The target is probable glutathione S-transferase 7 from Caenorhabditis elegans: MVHYKVSYFPIRGAGEIARQILAYAGQDFEDNRIPKEEWPAVKPSTPFGQLPLLEVDGKVLAQSHAIARYLARQFGINGKCAWEEAQVNSVADQFKDYLNEVRPYFMVKMGFAEGDLDALAKDVFLPGFKKHYGFFANFLKSAGSGYLVGDSLTFVDLLVAQHTADLLAANAALLDEFPQFKAHQEKVHSNANIKKWLETRPVTPF

The starting design is a 78-residue minibinder: SRLPPAVKRFIRKLRAGEPPTDEEYFEVFDYAEKSESLEPKTRRRVKRIKKKYLKGKKERAGEQLRNFAYWYFQSALN

Predicted starting complex, target first:
């Protein structure tokens, strides 16, 4: 059997998508959660000086979205045809653009950076959230399936649903403008394998 | 390393999904703002978060401390 190992910090962050794709597939994996204090010793041996990493029988792959695309292809949630795969990759890239756009807010919220949290929520987070969730809403509408692309779950549904769940946990009212994303999150997280992972994964604040 | 029992309890509560008490927040703020394991600028950031907490902005400042303490101190529990 293929041995999978996901290495990341003991948080969801950019490591969570790899864990969820493997969980969706019912695939056993080593969930290697590297404490912050141990990271400097590990960092020099990593391809880009960054986490997450995926190991597949000891072979190392870096970059969270490359890992996600590799695993999604292995387990059949990368799109049902070439066009759907292109659309899945388009949404994934846009989701990364969204996260980069709102990152200053989240860095302060997590206590990692200095800043005015109220000002960042108003001027950075809310505009970015409304803009990009508006883009994703068009994908839900066009698909007409309850999923972002095509008629079945793909890895971008996992990406967006986890982020939606984190937003709901922080402030349930954020999704009042986007009830379709509350419904999307519920649909995606009702998948039996994903639900089991959510109930058994380590509890972390982010 | 050797975290105070109150800080260890705070982190355990976060892992269990249990809300910390006001006293536990104060104990963690006090420890973090004096901790030699943190850079001076990081200790100053904690002091500013504590000031907001004491002024009644407990939801936001509390969230910031929970995230901060989990990130910076959670490994010492294990």
């Amino acid at each position: 059997m293929v041995h999978y190992k996901v290495s990341y910090f003991p948080i969801r962050g950019a490591g969570e998508i790899a864990r969820q794709i493997l969980a969706y597939a019912g695939q056993d994996f080593e969930d290697n959660r590297i404490p912050k204090e141990e990271w400097p010793a590990v960092k020099p041996s990593t391809p880009f000086g960054q986490l997450p990493l995926l190991e597949v029988d000891g072979k190392v792959l870096a970059q969270s979205h490359a890992i996600a695309r590799y695993l999604a292809r292995q387990f059949g949630i990368n799109g049902k045809c070439a066009w759907e795969e292109a659309q899945v990759n388009s949404v994934a890239d846009q989701f990364k653009d969204y996260l980069n756009e709102v990152r200053p807010y989240f860095m302060v919220k997590m206590g990692f950076a200095e800043g005015d949290l109220d000002a960042l929520a108003k001027d950075v987070f809310l505009p970015g959230f409304k803009k990009h969730y508006g883009f994703f809403a068009n994908f839900l509408k066009s698909a007409g399936s309850g999923y972002l692309v095509g008629d079945s779950l793909t890895f971008v549904d996992l990406l967006v649903a986890q982020h939606t769940a984190d937003l709901l946990a922080a402030n349930a009212a954020l999704l009042d403008e986007f009830p379709q994303f509350k419904a999307h999150q519920e649909k995606v997280h009702s998948n039996a394998n994903i639900k089991k992972w959510l109930e058994t994964r380590p509890v972390t604040p982010f | 390393s050797r975290l105070p029992p109150a800080v260890k309890r705070f982190i355990r509560k976060l892992r269990a999904g249990e809300p910390p008490t006001d006293e536990e927040y104060f104990e963690v703020f006090d420890y973090a703002e004096k901790s030699e394991s943190l850079e001076p600028k990081t200790r100053r950031r904690v002091k500013r978060i504590k000031k907001k907490y004491l002024k009644g902005k407990k939801e936001r400042a509390g969230e910031q401390l929970r995230n901060f303490a989990y990130w910076y101190f959670q490994s010492a529990l294990n």

The site is largely made of loops. Target residues Phe9, Pro10, Ile11, Phe112, Pro205 and Phe206 provide nonpolar surface, the stretch from Val108 to Gly111 offers backbone hydrogen bonds, and Lys36, Glu37, Lys109, Glu114 and Asp118 supply charges. The binder meets it mainly through helix 4, with help from arginines on helix 3. All structures and binding effects here are computed estimates, and none has been checked by experiment.

## Leu14Ile and Gly17Gln

In the Leu14Ile/Gly17Gln mutant, predicted recognition of the target is better. Leu14 in binder helix 1 and Gly17 in the following loop only graze target Val203. The branched Ile14 now rests against target Pro205, while Gln17 supplies a side chain long enough to lie against Val203. Binder Tyr70 and Tyr72 also pick up target Phe206 and Phe112, respectively. Fuller coverage of the target's C-terminal loop is a plausible reason, though neither mutation can be credited alone. This becomes the working design.

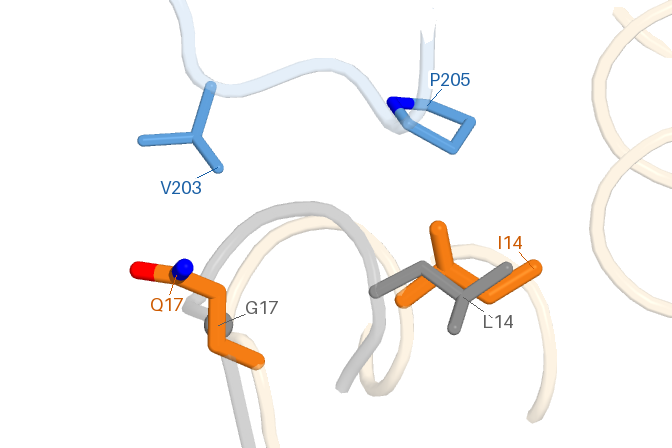
Leu14Ile and Gly17Gln near target Val203 and Pro205, with old side chains in gray, new ones in orange and target residues in blue. In every panel, a dashed line is a polar contact in that particular model; the text follows the consensus of the predictions, so the two can differ.

## Gln17Gly and Ala32Leu

Introduced into the working design, Gln17Gly and Ala32Leu are a predicted setback for binding. Glycine gives up most of the contact with target Val203, and binder Tyr70 loses target Phe206. Position 32, in binder helix 2, has no lasting target contact with either side chain. The result fits a useful role for Gln17, but the larger leucine could also disturb the binder's own fold. Neither mutation is kept.

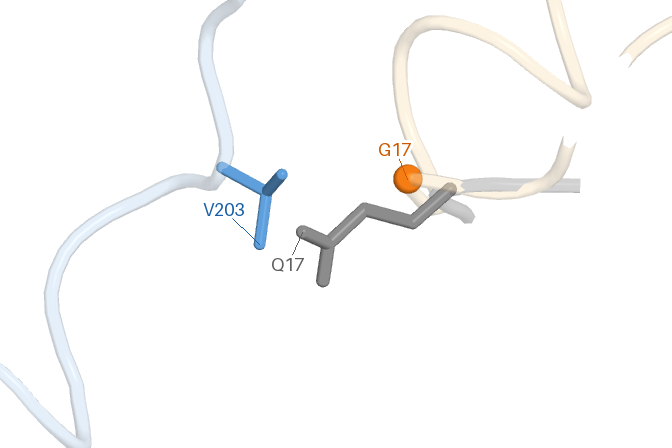
Gln17Gly beside target Val203.

## Arg48His, Asn67Met and Tyr72Lys

Built from the working design, the Arg48His/Asn67Met/Tyr72Lys mutant is modelled as the weaker binder. His48, on helix 3, loses the salt bridge to target Glu114. On helix 4, Met67 retains contact with target Met110 and Phe206 and adds Lys109. Binder Tyr72 lies against target Lys36 and Phe112, whereas its replacement puts a positive charge near Lys36. Trading aromatic packing for repulsion is a likely cost, although it is not tested separately. The working design stands.

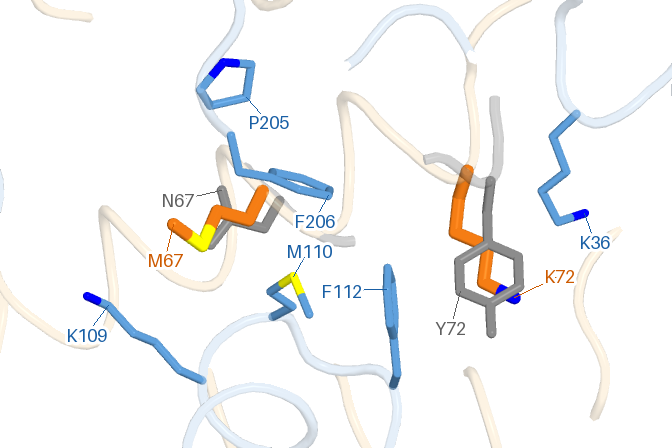
Asn67Met and Tyr72Lys among target Lys36, Lys109, Met110, Phe112 and Phe206.

## Gln74Gly and Leu77Ala

If you make Gln74Gly and Leu77Ala, predicted binding stays put. Both sit in the binder's C-terminal tail and originally contact target Pro10. Gln74 also meets target Pro35 and hydrogen bonds to the Lys36 backbone. The smaller residues lose all of this. Either those contacts are worth little, or new salt bridges, from binder Arg45 to target Glu114 and binder Lys57 to target Asp118, compensate. The mutations are not carried forward.

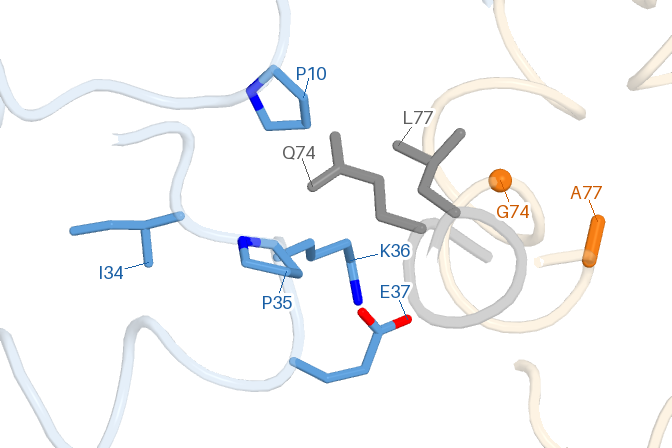
Gln74Gly and Leu77Ala near target Pro10, Pro35 and Lys36.

## Arg48Ser and Gln74Gly

Carrying Arg48Ser and Gln74Gly, the binder is expected to bind about as well as the working design. Ser48 replaces the salt bridge to target Glu114 with a hydrogen bond, and Gly74 again lets go of target Pro10, Pro35 and Lys36. Neither long side chain seems essential, which suggests that losing the Arg48 salt bridge does not by itself explain the earlier triple mutant. The working design is unchanged.

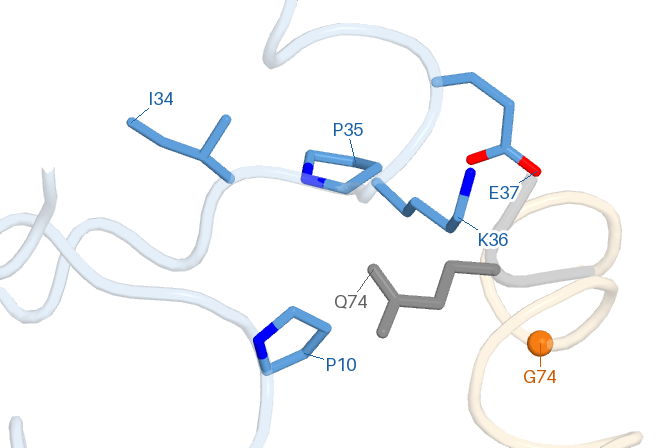
Gln74Gly with target Pro10 and the stretch from Ile34 to Glu37.

## Phe68Ile, Trp71Phe and Ser75Gly

In the Phe68Ile/Trp71Phe/Ser75Gly mutant, computed recognition of the target is far better. On helix 4, Phe68 makes a backbone-to-backbone hydrogen bond with target Met110, while Ile68 instead settles against Gly111 and Phe112. A compact branched side chain may suit the surface that a glycine leaves open. Phe71 keeps the tryptophan's contacts with target Phe9, Lys36 and Phe112 and adds Ile11 and Phe206.

In the tail, Gly75 gives up a backbone hydrogen bond to target Glu37, but its flexibility may help the neighbouring helix seat itself. Binder Gln64 also gains packing against target Met110, and binder Asn67 trades its own packing there for a hydrogen bond to the backbone. The gain belongs to the set, and all three mutations enter the working design.

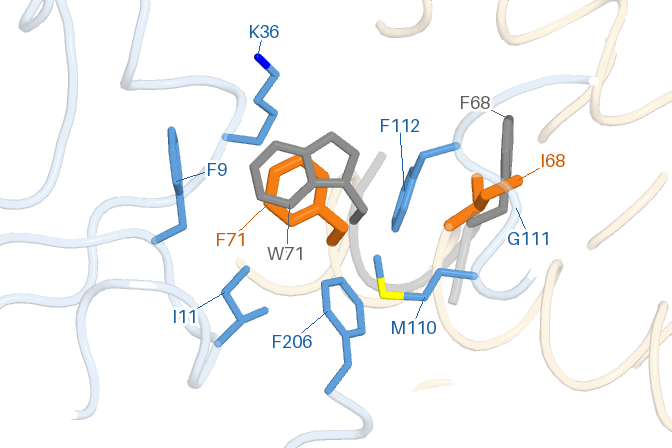
Trp71Phe and Phe68Ile with target Phe9, Ile11, Lys36, Gly111, Phe112 and Phe206.

## Tyr70Phe and Gln74Asn

Introduced together, Tyr70Phe and Gln74Asn are a neutral change for predicted binding. Without its hydroxyl, the ring at binder position 70 still lies on target Thr204 and Pro205 and now meets Pro10, from which the shorter Asn74 mostly withdraws. The hydroxyl therefore looks dispensable here. Tyr70 and Gln74 stay.

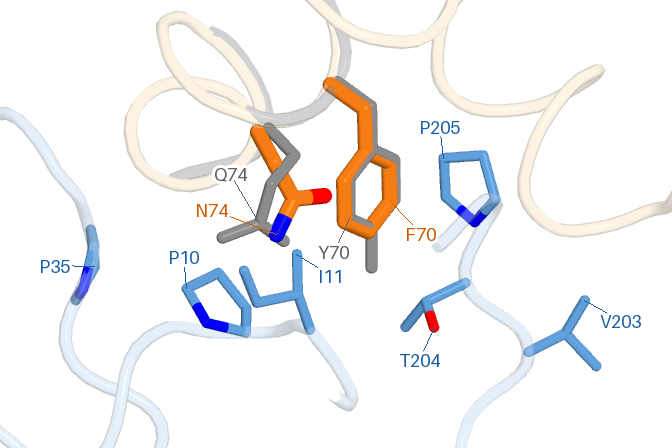
Tyr70Phe and Gln74Asn near target Pro10, Thr204 and Pro205.

## Ile14Val, Ile68Leu and Gly75Ser

The Ile14Val/Ile68Leu/Gly75Ser mutant is predicted to be a weaker binder than the working design. Val14 still meets target Pro205, Leu68 still meets target Gly111 and Phe112, and Ser75 even adds packing and a hydrogen bond at target Glu37. These local contacts do not explain the drop. Elsewhere, binder Gln17 loses target Val203, binder Asn67 loses target Phe112, and binder Arg45 loses its salt bridge to Glu114, hinting at a subtle shift in fit. The mutant is set aside.

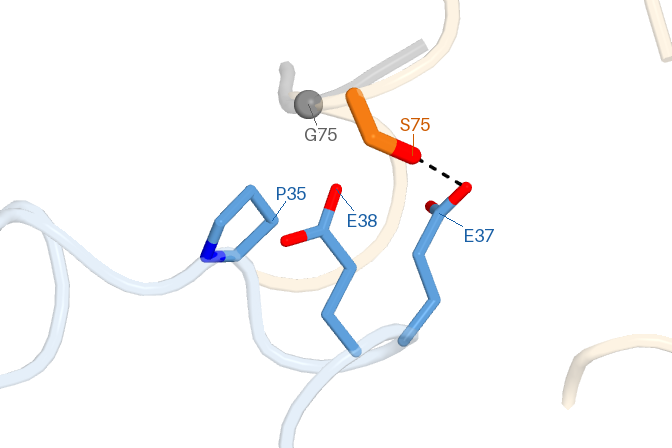
Gly75Ser beside target Pro35, Glu37 and Glu38.

## Arg48Asn and Arg60His

Make Arg48Asn and Arg60His, and modelled binding holds about level. The arginines form salt bridges with target Glu114 and Asp118, respectively. Asn48 hydrogen bonds to Glu114 instead, while His60, on helix 4, stays against target Leu117 and hydrogen bonds to the Lys109 backbone. Surface salt bridges often yield little because water already stabilizes the separate charges, which may be the case here. Both arginines remain in the working design.

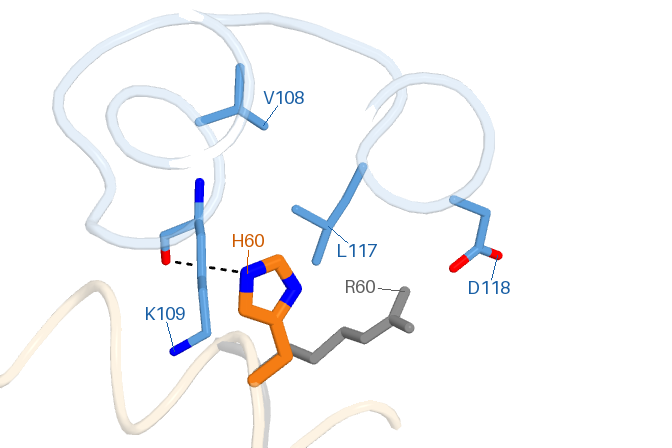
Arg60His with target Val108, Lys109, Leu117 and Asp118.

## Pro20Ile

With Pro20Ile, the binder is probably no different from the working design in predicted affinity. Neither residue at this binder loop position makes a persistent target contact, so the new hydrophobic side chain apparently has nothing to add to the interface. Pro20 stays.

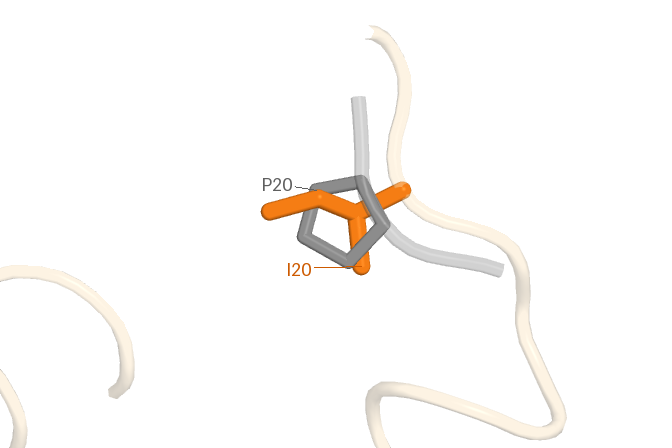
Pro20Ile, with no target residue close enough to be drawn.

## Arg48Ser, Arg60Gln and Phe71Trp

In the Arg48Ser/Arg60Gln/Phe71Trp mutant, predicted recognition is intact. Ser48 leaves target Glu114, and Gln60 keeps target Leu117 but loses the Asp118 salt bridge. Trp71 reaches the same target residues as phenylalanine, including Ile11 and Phe206. Either aromatic seems to fit, which points toward positions 68 and 75 as the likelier sources of the earlier large gain. Nothing is carried forward.

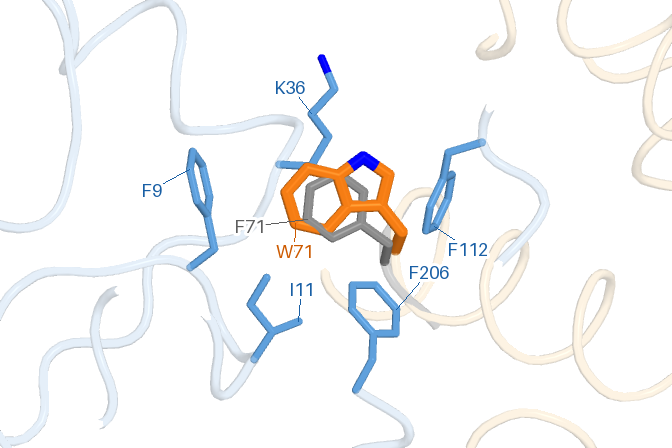
Phe71Trp among target Phe9, Ile11, Lys36, Phe112 and Phe206.

## Ile68Phe, Tyr72Thr and Gly75Ser

Introduced into the working design, Ile68Phe, Tyr72Thr and Gly75Ser are a large setback for computed binding. Phe68 still contacts target Gly111 and Phe112 and regains its backbone bond to Met110, and Ser75 hydrogen bonds to target Glu37. The short Thr72, however, loses target Phe112 and only brushes Lys36 and Glu37, while binder Gln64 comes off target Met110. The added hydrogen bonds apparently cannot offset poorer packing along helix 4, though the blame cannot be divided among the mutations. None is kept.

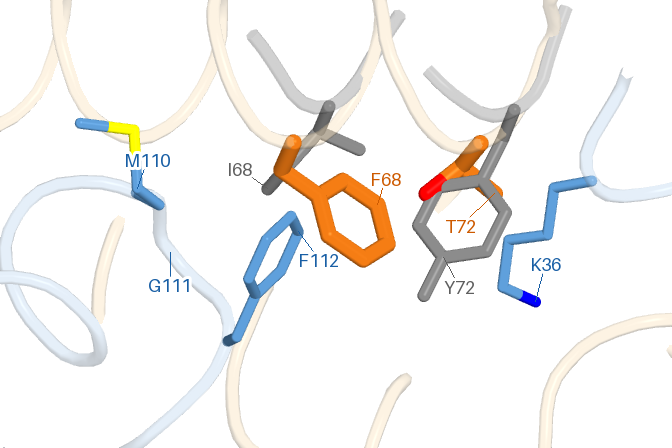
Ile68Phe and Tyr72Thr with target Lys36, Met110, Gly111 and Phe112.

## Arg15Gln

Built from the working design, the Arg15Gln mutant is predicted to be a slightly stronger binder. Both side chains at this helix 1 position merely skim target Val203, so the contacts offer no explanation for the small gain. Gln15 joins the working design.

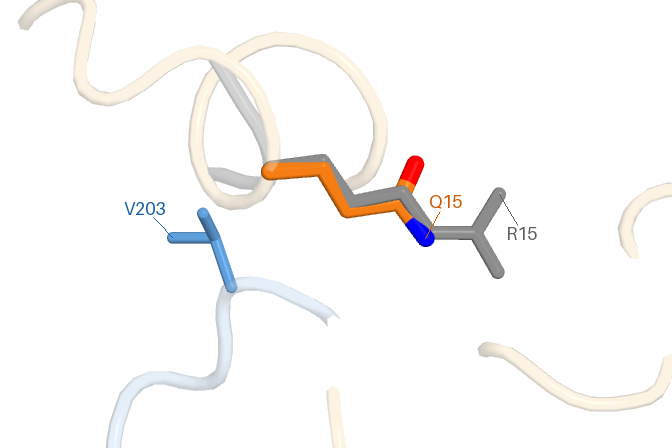
Arg15Gln near target Val203.

## Gln15Lys, Arg48Ser and Ala76Leu

If you make Gln15Lys, Arg48Ser and Ala76Leu, expected binding stays about where it is. Lys15 remains at the fringe of target Val203. Ser48 gives up the salt bridge to target Glu114, as does binder Arg45, which gains a hydrogen bond to the target Phe112 backbone. In the tail, Leu76 leans on target Glu37 in place of alanine's backbone hydrogen bond. These exchanges seem to be minor or to cancel, and they are not adopted.

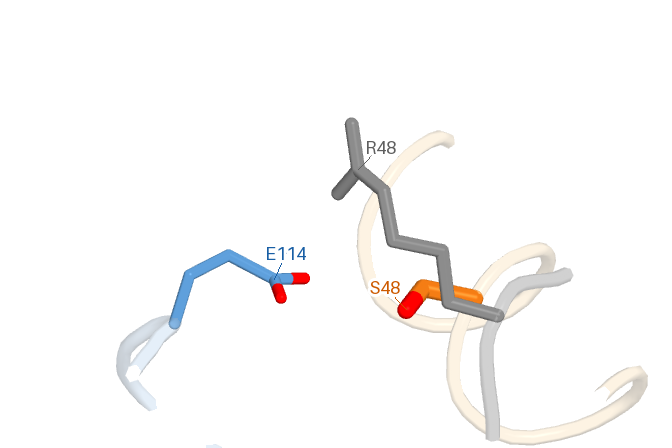
Arg48Ser beside target Glu114.

## The resulting design and the target's preferences

The best design overall carries Leu14Ile, Arg15Gln, Gly17Gln, Phe68Ile, Trp71Phe and Ser75Gly, and is predicted to bind far better than the start: SRLPPAVKRFIRKIQAQEPPTDEEYFEVFDYAEKSESLEPKTRRRVKRIKKKYLKGKKERAGEQLRNIAYFYFQGALN

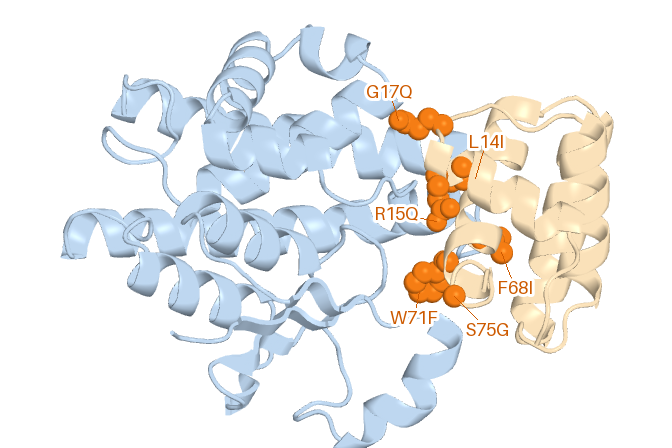
The final complex, with the target in pale blue, the binder in pale orange and side chains that differ from the start as orange spheres.

The predictions favor a closely fitted, largely nonpolar face on binder helix 4. That means isoleucine at 68 against target Gly111 and Phe112, phenylalanine or tryptophan at 71 among target Phe9, Ile11 and Phe206, an aromatic ring at 70 over target Pro205, and tyrosine at 72 against target Lys36 and Phe112. Alongside these, binder Gln64 and Asn67 hydrogen bond to the target backbone. The favored designs also have glycine at 75, with Ile14 and Gln17 covering target Pro205 and Val203.

The salt bridges from binder positions 48 and 60 look replaceable, as do the side chains at 74 and 77. Since most mutations come in groups, the warnings are inferences: the predictions favor avoiding a short or positively charged residue at 72, glycine at 17, and leucine or phenylalanine at 68 combined with serine at 75.